The target is recombination protein NinB.

Target sequence: MANNKKHYIIDSLDKTKNVFKLAYLFATQLATNEAVEVIVRPAKAKRTLEQNSKMWAMLTDLSNQKQWVVNGVLQKITPTDWKDLLTASLHQEMRVAEGISGGIVLLGRRTSRMTVKEMSDLIELMHSFGAENGIKWSAREYDFIYWSEAA

Starting minibinder sequence: MSAEELRAIARAIVEEALRMTPPGDERERAYYERLRAQVEASTSALTLDQFVFLLKIELFRVRRR

Co-folded model of the target and the binder:
């Protein structure tokens, strides 16, 4: 899908006019072909975005280095699968059944709306658990792009 | 490791979590009682090994409380 969605951040009042000029130009270009939705809302904190990026990098490291039994076979599971497993435990929502070929099947999966605290708790859990299990964490810095370059 | 050995480990972990559950927290107590029942009912070493793994995560959380 082409890049038809942009996020602009107004991090100080003196940038408001210039940010809206850029958003106006983009919205106008997009509007030539279709209806355009413009959303103005409080920005997510930089720390929240950095924590989310770190969480997913660590889940990816876990996925690449630790296998799980699925249908009786030890295999790689996705970072999303690891997130579901670990967050179910953190929320005391782990409901499991024994699979037909052995191993655990999660019965109640919950799409977690993660707060900053919950992401921090998961990151801390993964660090501690990974140390016990020999996981090497690759993400030391967050690749994150700020959209405040409107000067 | 045998299913019985794994069950004993899982049982010990869930019992410790139960002991650390605040007396008035019926929801948390019911949660660990359910996990205990599943550990006792399991017949598979494979399933019990995964229970041990997950229960260590639960204990990590409880101890941070």

Every structure and outcome described here comes from computation, not measurement.

The first variant, with Y to E at position 31, L to K at position 46 and R to Q at position 61, behaves in the prediction as a compromised binder. It puts charges in place of two largely hydrophobic side chains on the binder's second and third helices, and removes a charge at 61. Neither sequence can be placed reliably on the target, so contacts cannot explain the decline. The starting sequence remains the working design, the best so far.

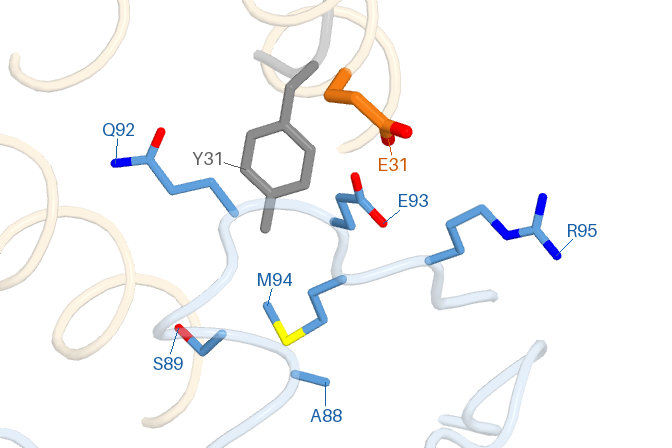
Y to E at position 31 near target Q92, E93 and M94, with the old side chain gray, the new one orange and target residues blue. Throughout, dashed lines are the polar contacts of just the one model drawn; the text goes by what most predictions agree on, which may be fewer bonds.

When Q to N at position 50 is introduced, predicted binding is essentially unchanged. The swap shortens a side chain on the third helix while keeping its amide. The binder's placement remains uncertain, and the swap is not kept.

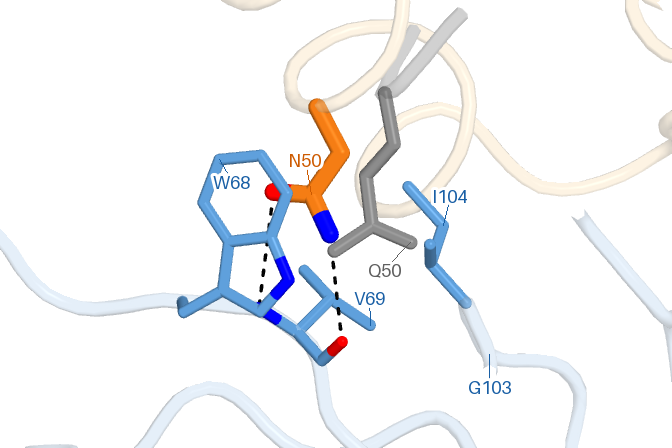
Q to N at position 50, with target W68, V69, G103 and I104.

For Y to F at position 31, the computed result is neutral. The ring loses its hydroxyl, but with no dependable model of either complex, this says little about what the position needs. Y31 stays.

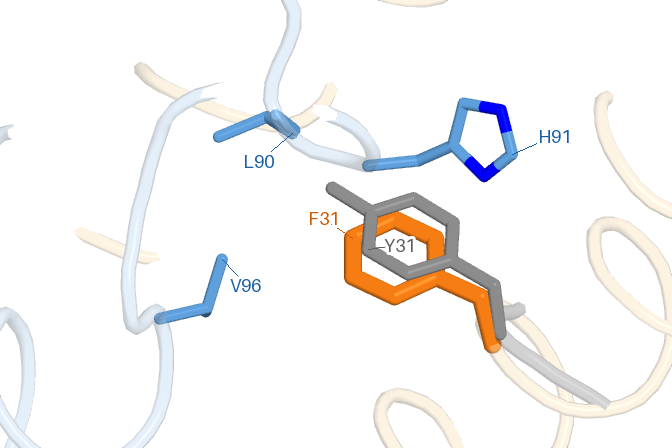
Y to F at position 31, with the old binder laid onto the new pose near target L90, H91 and V96.

Against the working design, the variant with F to W at position 60 wins on predicted affinity. A well-defined complex now emerges, in which W60, on the third helix, lies against target L90, E124, L125 and S128 and hydrogen bonds to S128. Tryptophan offers a broader ring than phenylalanine and adds an NH donor, which plausibly suits this partly hydrophobic, partly polar helical surface. The swap is carried forward.

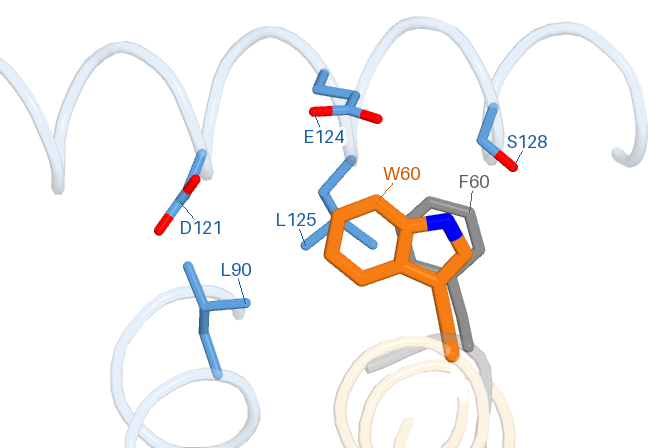
F to W at position 60, with target L90, D121, E124, L125 and S128.

With L to D at position 46, F to I at position 51 and R to Y at position 64, the binder is predicted to perform far worse than the working design. Beforehand, L46 rests on target V69, F51 covers target V96 and I104, and R64 forms a salt bridge with target E124. Afterward, the binder has no reliable placement. Charging a hydrophobic contact, shrinking another and removing an ion pair could each contribute, and none of the swaps is kept.

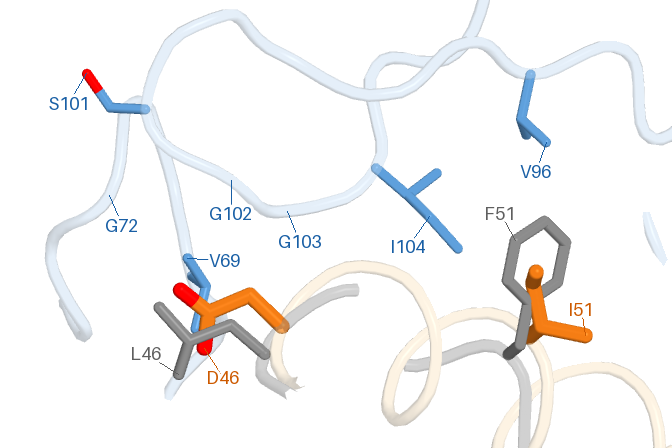
L to D at position 46 and F to I at position 51, with the variant laid onto the earlier pose near target V69, V96 and I104.

The model estimates that I to V at position 57, together with E to Q at position 58, boosts binding. I57 touches target S89 and L125, whereas the smaller V57 also reaches L90 and F129. Q58 retains the contact E58 makes with target S89 and adds a hydrogen bond to its backbone. Valine may let the third helix seat more closely, and the amide supplies a donor that glutamate lacks. The credit cannot be divided, and both swaps enter the working design.

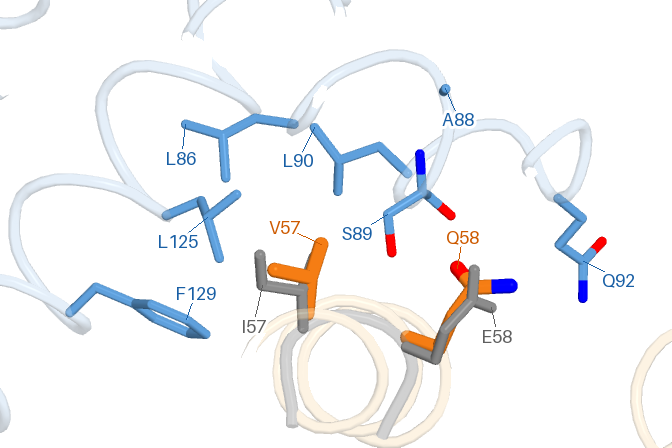
I to V at position 57 and E to Q at position 58, with target S89, L90, L125 and F129.

The variant with R to E at position 34 behaves as a weaker binder in the model. R34, on the second helix, only grazes target M94 and R95, while E34 forms a salt bridge with R95. Elsewhere, however, binder Y31 loses target M94, E28 loses target Q92, and T47 loses its hydrogen bond to target E98. Binder R64 also comes near the like charge of target K117. These costs appear to outweigh the new ion pair, and R34 stays.

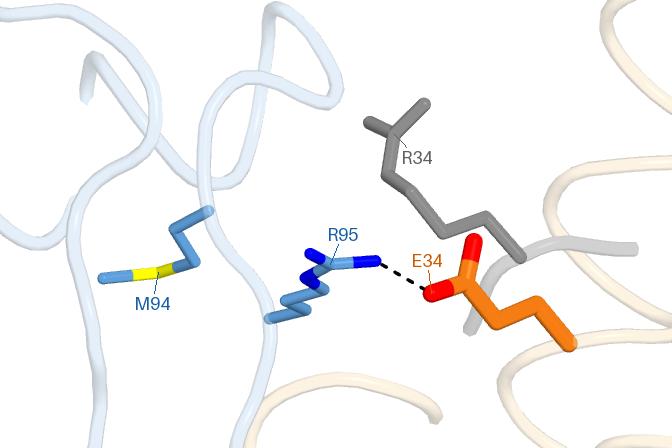
R to E at position 34, with target M94 and R95.

When Y to H at position 31 and V to M at position 57 are introduced, predicted binding is greatly weakened. H31 keeps target M94 but loses Q92. The longer M57 trades target L90 for L86, and binder Q50 loses its hydrogen bond to the backbone of target V69. Methionine may shift the helix, although the histidine could share the blame. Both swaps are dropped.

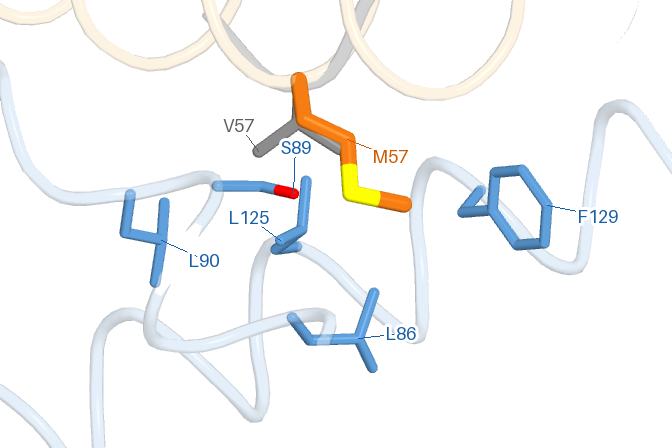
V to M at position 57, with target L86, S89, L90, L125 and F129.

For S to F at position 44 with V to A at position 57, the prediction is a severe setback. S44, in the loop before the third helix, only skims target E98, G102 and G103, while V57 sits among target S89, L90, L125 and F129. The variant has no trustworthy placement. Alanine may underfill the hydrophobic site, or phenylalanine may crowd the loop, and neither is retained.

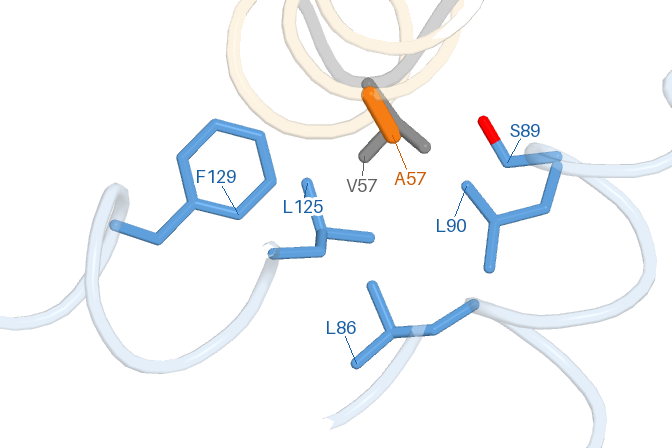
V to A at position 57, with target L86, S89, L90, L125 and F129.

Against the working design, the variant with V to S at position 57 loses heavily on predicted affinity. Serine hydrogen bonds to target S89 and still touches L125, but gives up L90 and F129. Binder Q50 also loses its backbone partner at target V69, and R64 its salt bridge to target D121. This lone swap suggests that a hydrogen bond cannot replace nonpolar bulk here, so V57 stays.

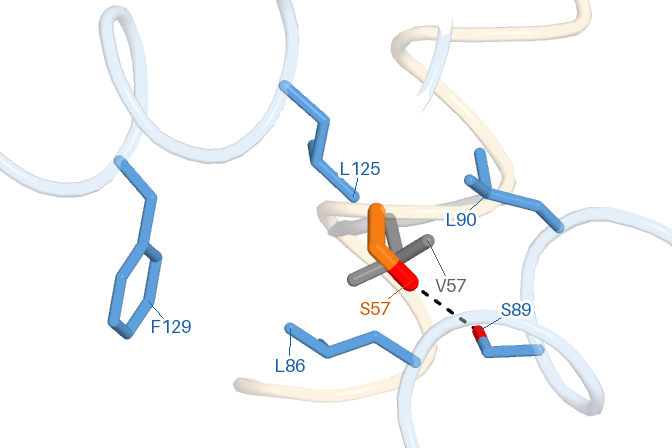
V to S at position 57, with target S89, L90, L125 and F129.

With L to F at position 35, S to N at position 44 and Q to N at position 50, the binder is predicted to perform far better than the working design. L35 lies on target M94, whereas F35 lies on V96, and neighboring binder Q38 now packs against target V96 and A97. N44, like the serine, makes only marginal contact. N50 keeps target W68, V69 and the hydrogen bond to the V69 backbone, while its other backbone partner changes from I104 to G102.

Better coverage of the target's strand and a well-placed short amide may both help. The swap at 50 was neutral alone, but in a binder with no settled placement, so its share here is unknown. All three swaps are carried forward.

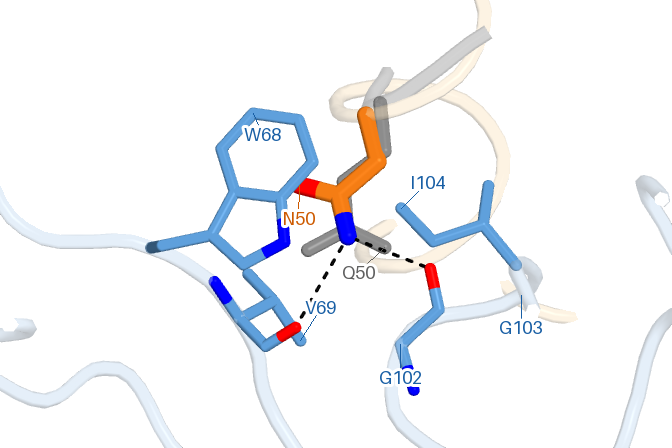
Q to N at position 50, with target W68, V69, G102, G103 and I104.

The model estimates that L to N at position 46 diminishes binding. Leucine, near the start of the third helix, covers target V69 and G72, while asparagine reaches only V69. A smaller, polar side chain probably covers this nonpolar spot less well, and L46 is retained.

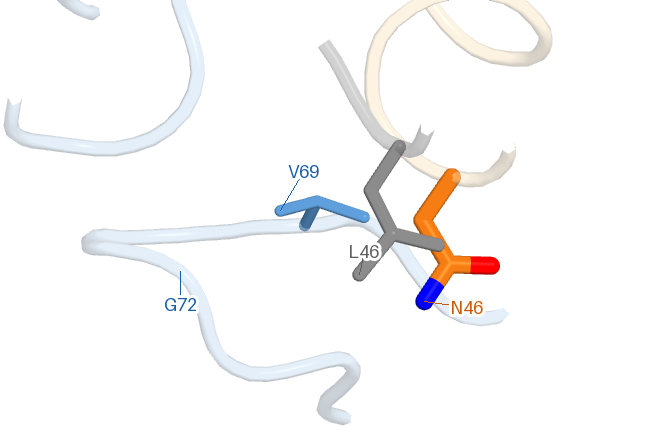
L to N at position 46, with target V69 and G72.

The variant with E to Y at position 28, V to S at position 57 and R to S at position 61 behaves as a badly compromised binder in the prediction. Y28 packs against target Q92, which E28 only brushes, and S61 keeps target L90 while adding a hydrogen bond to its backbone. S57 again bonds to target S89 and loses L90, and binder F53 loses target F129. Serine at 57 is the likely liability, given its effect alone. The working design is unchanged.

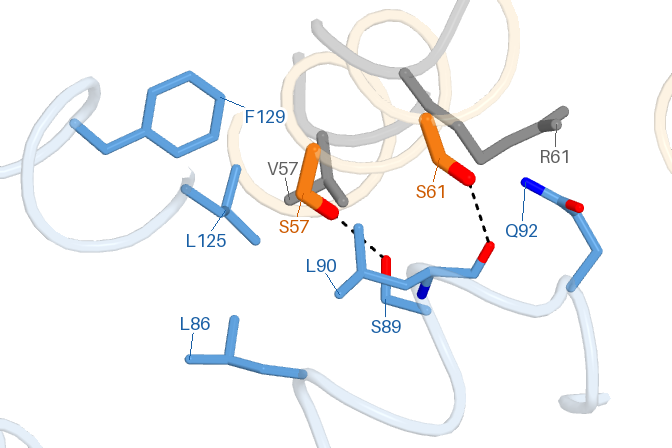
V to S at position 57 and R to S at position 61, with target S89, L90, L125 and F129.

When L to N at position 54 and V to Y at position 57 are introduced, predicted binding falls sharply. L54 normally contacts target W68 and M94, but the variant cannot be positioned with any certainty. Asparagine removes hydrophobic surface, and tyrosine may be too large for the space valine occupies. Either could be responsible, and both are discarded.

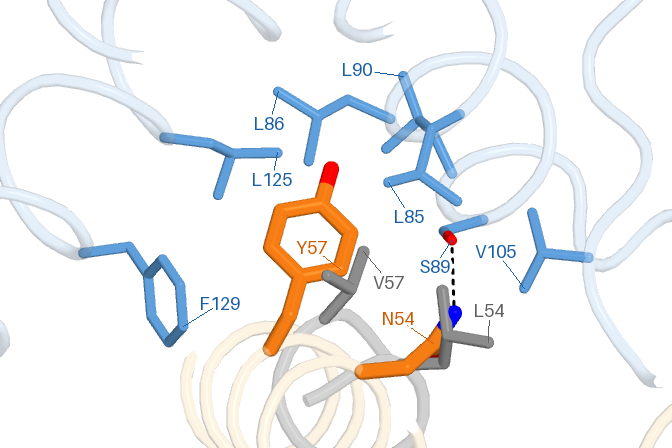
L to N at position 54 and V to Y at position 57, with target L86, S89, L90, L125 and F129.

For N to I at position 50, the computed result is a large setback. Isoleucine keeps target W68 and V69 and adds I104, but its side chain cannot reproduce the hydrogen bonds to the backbone of target V69 and G102. Binder Y31 and F35 also lose their packing on target M94 and V96. The amide seems to matter more than extra hydrophobic contact, and N50 stays.

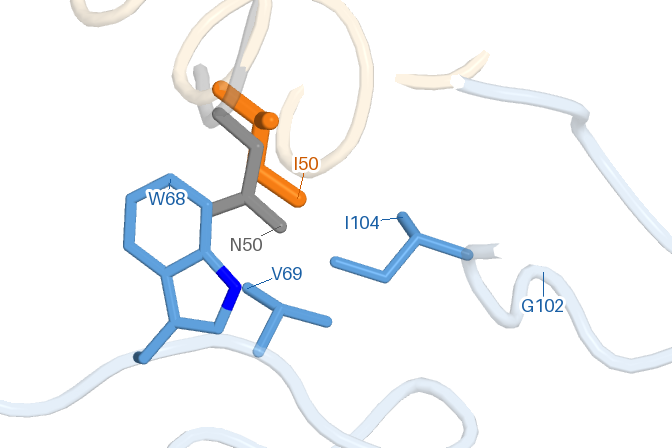
N to I at position 50, with target W68, V69, G102 and I104.

Against the working design, the variant with N to L at position 50 loses by a wide margin on predicted affinity. Leucine resembles asparagine in shape and still touches target W68 and V69, yet the backbone hydrogen bonds disappear, as do those from binder Q38 and S42 to target E98. Covering backbone polar groups without giving them a partner is a likely cost of both nonpolar swaps. N50 is again retained.

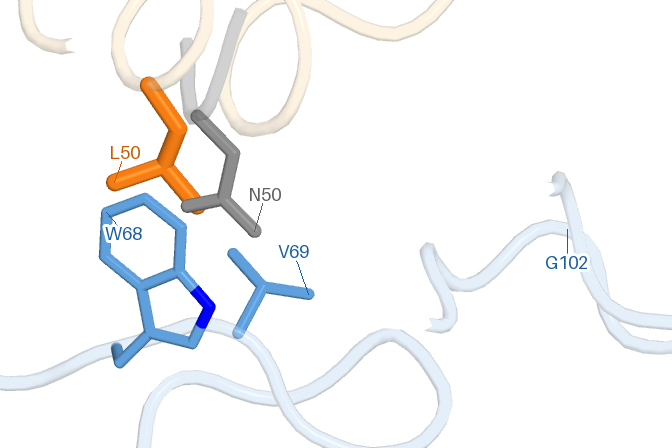
N to L at position 50, with target W68, V69 and G102.

With S to H at position 42, the binder is predicted to perform on a par with the working design. This loop serine hydrogen bonds to target E98, whereas histidine only grazes target G102. Binder Q38 loses its contacts with target V96, A97 and E98, while Y31 and R34 gain packing on the same stretch of the target. The changes may offset one another, and S42 stays.

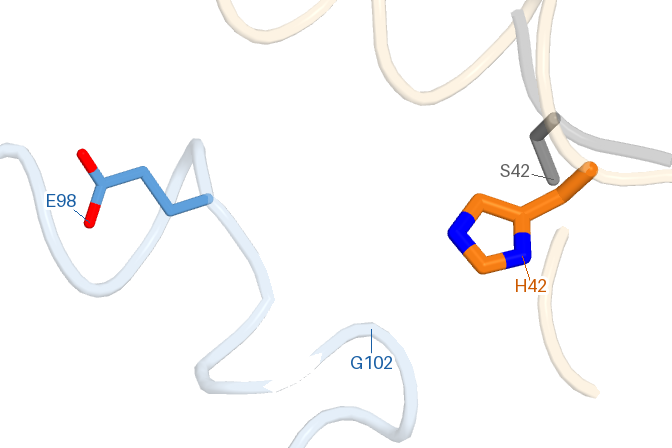
S to H at position 42, with target E98 and G102.

The model estimates that Y to F at position 32, L to Q at position 46 and F to L at position 53 together greatly diminish binding. Lacking the hydroxyl, F32 loses the hydrogen bond to target Q92 and makes no lasting contact. Q46 keeps target V69 but loses G72. F53 spans target K66, W68, W82, L86 and F129, whereas L53 no longer reaches K66 or L86. Each swap removes an interaction, so none can be singled out, and all are dropped.

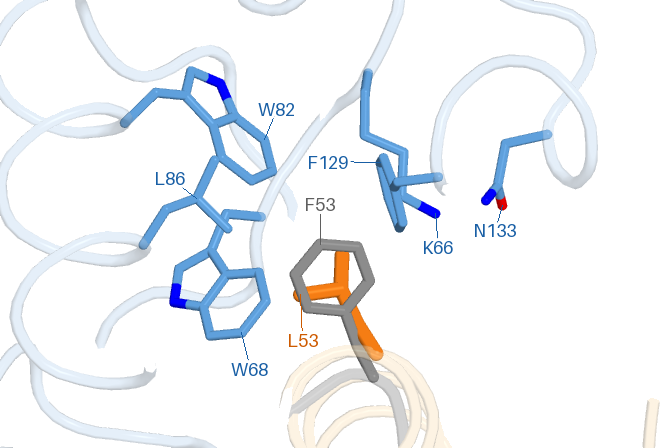
F to L at position 53, with target K66, W68, W82, L86 and F129.

The best design overall carries F35, N44, N50, V57, Q58 and W60. It forms a well-defined modelled complex and is predicted to bind far better than the starting sequence.

Final sequence: MSAEELRAIARAIVEEALRMTPPGDERERAYYERFRAQVEASTNALTLDNFVFLLKVQLWRVRRR

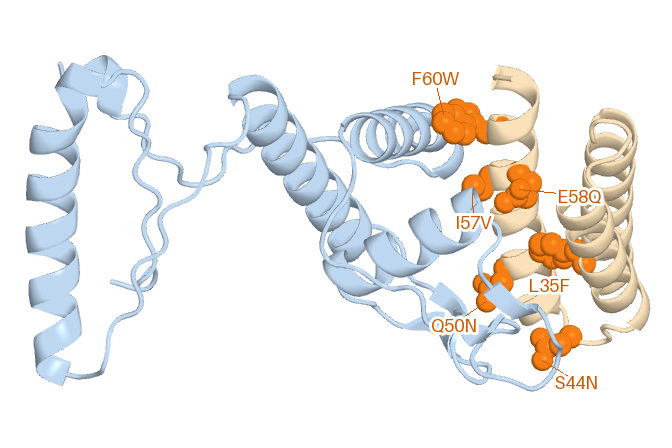
The final complex, with the target pale blue, the binder pale orange and side chains that differ from the start as orange spheres.

Against NinB, the predictions favor a binder whose third helix carries most of the interface, with hydrophobic side chains sized to their sites. Swaps made singly support tryptophan at 60 against target L90 and L125, leucine at 46 over target V69 and G72, and a compact nonpolar residue, valine, at 57. They also support an amide at 50, where asparagine bonds to the backbone of target V69 and G102.

Other preferences rest on combined swaps or modelled contacts alone. These include F53 among the target's aromatic residues, L54 on target W68 and M94, F35 and F51 on target V96, and Y31 on target M94. Around them, binder Y32 and Q58 hydrogen bond to target Q92, while K56 pairs with target E132 and R64 with target D121 and E124.

The predictions argue against nonpolar residues at 50, polar ones at 46 and 57, and probably anything much larger or smaller than valine at 57. They also disfavor gaining a salt bridge or hydrogen bond at the expense of established packing, as with glutamate at 34 or serine at 57.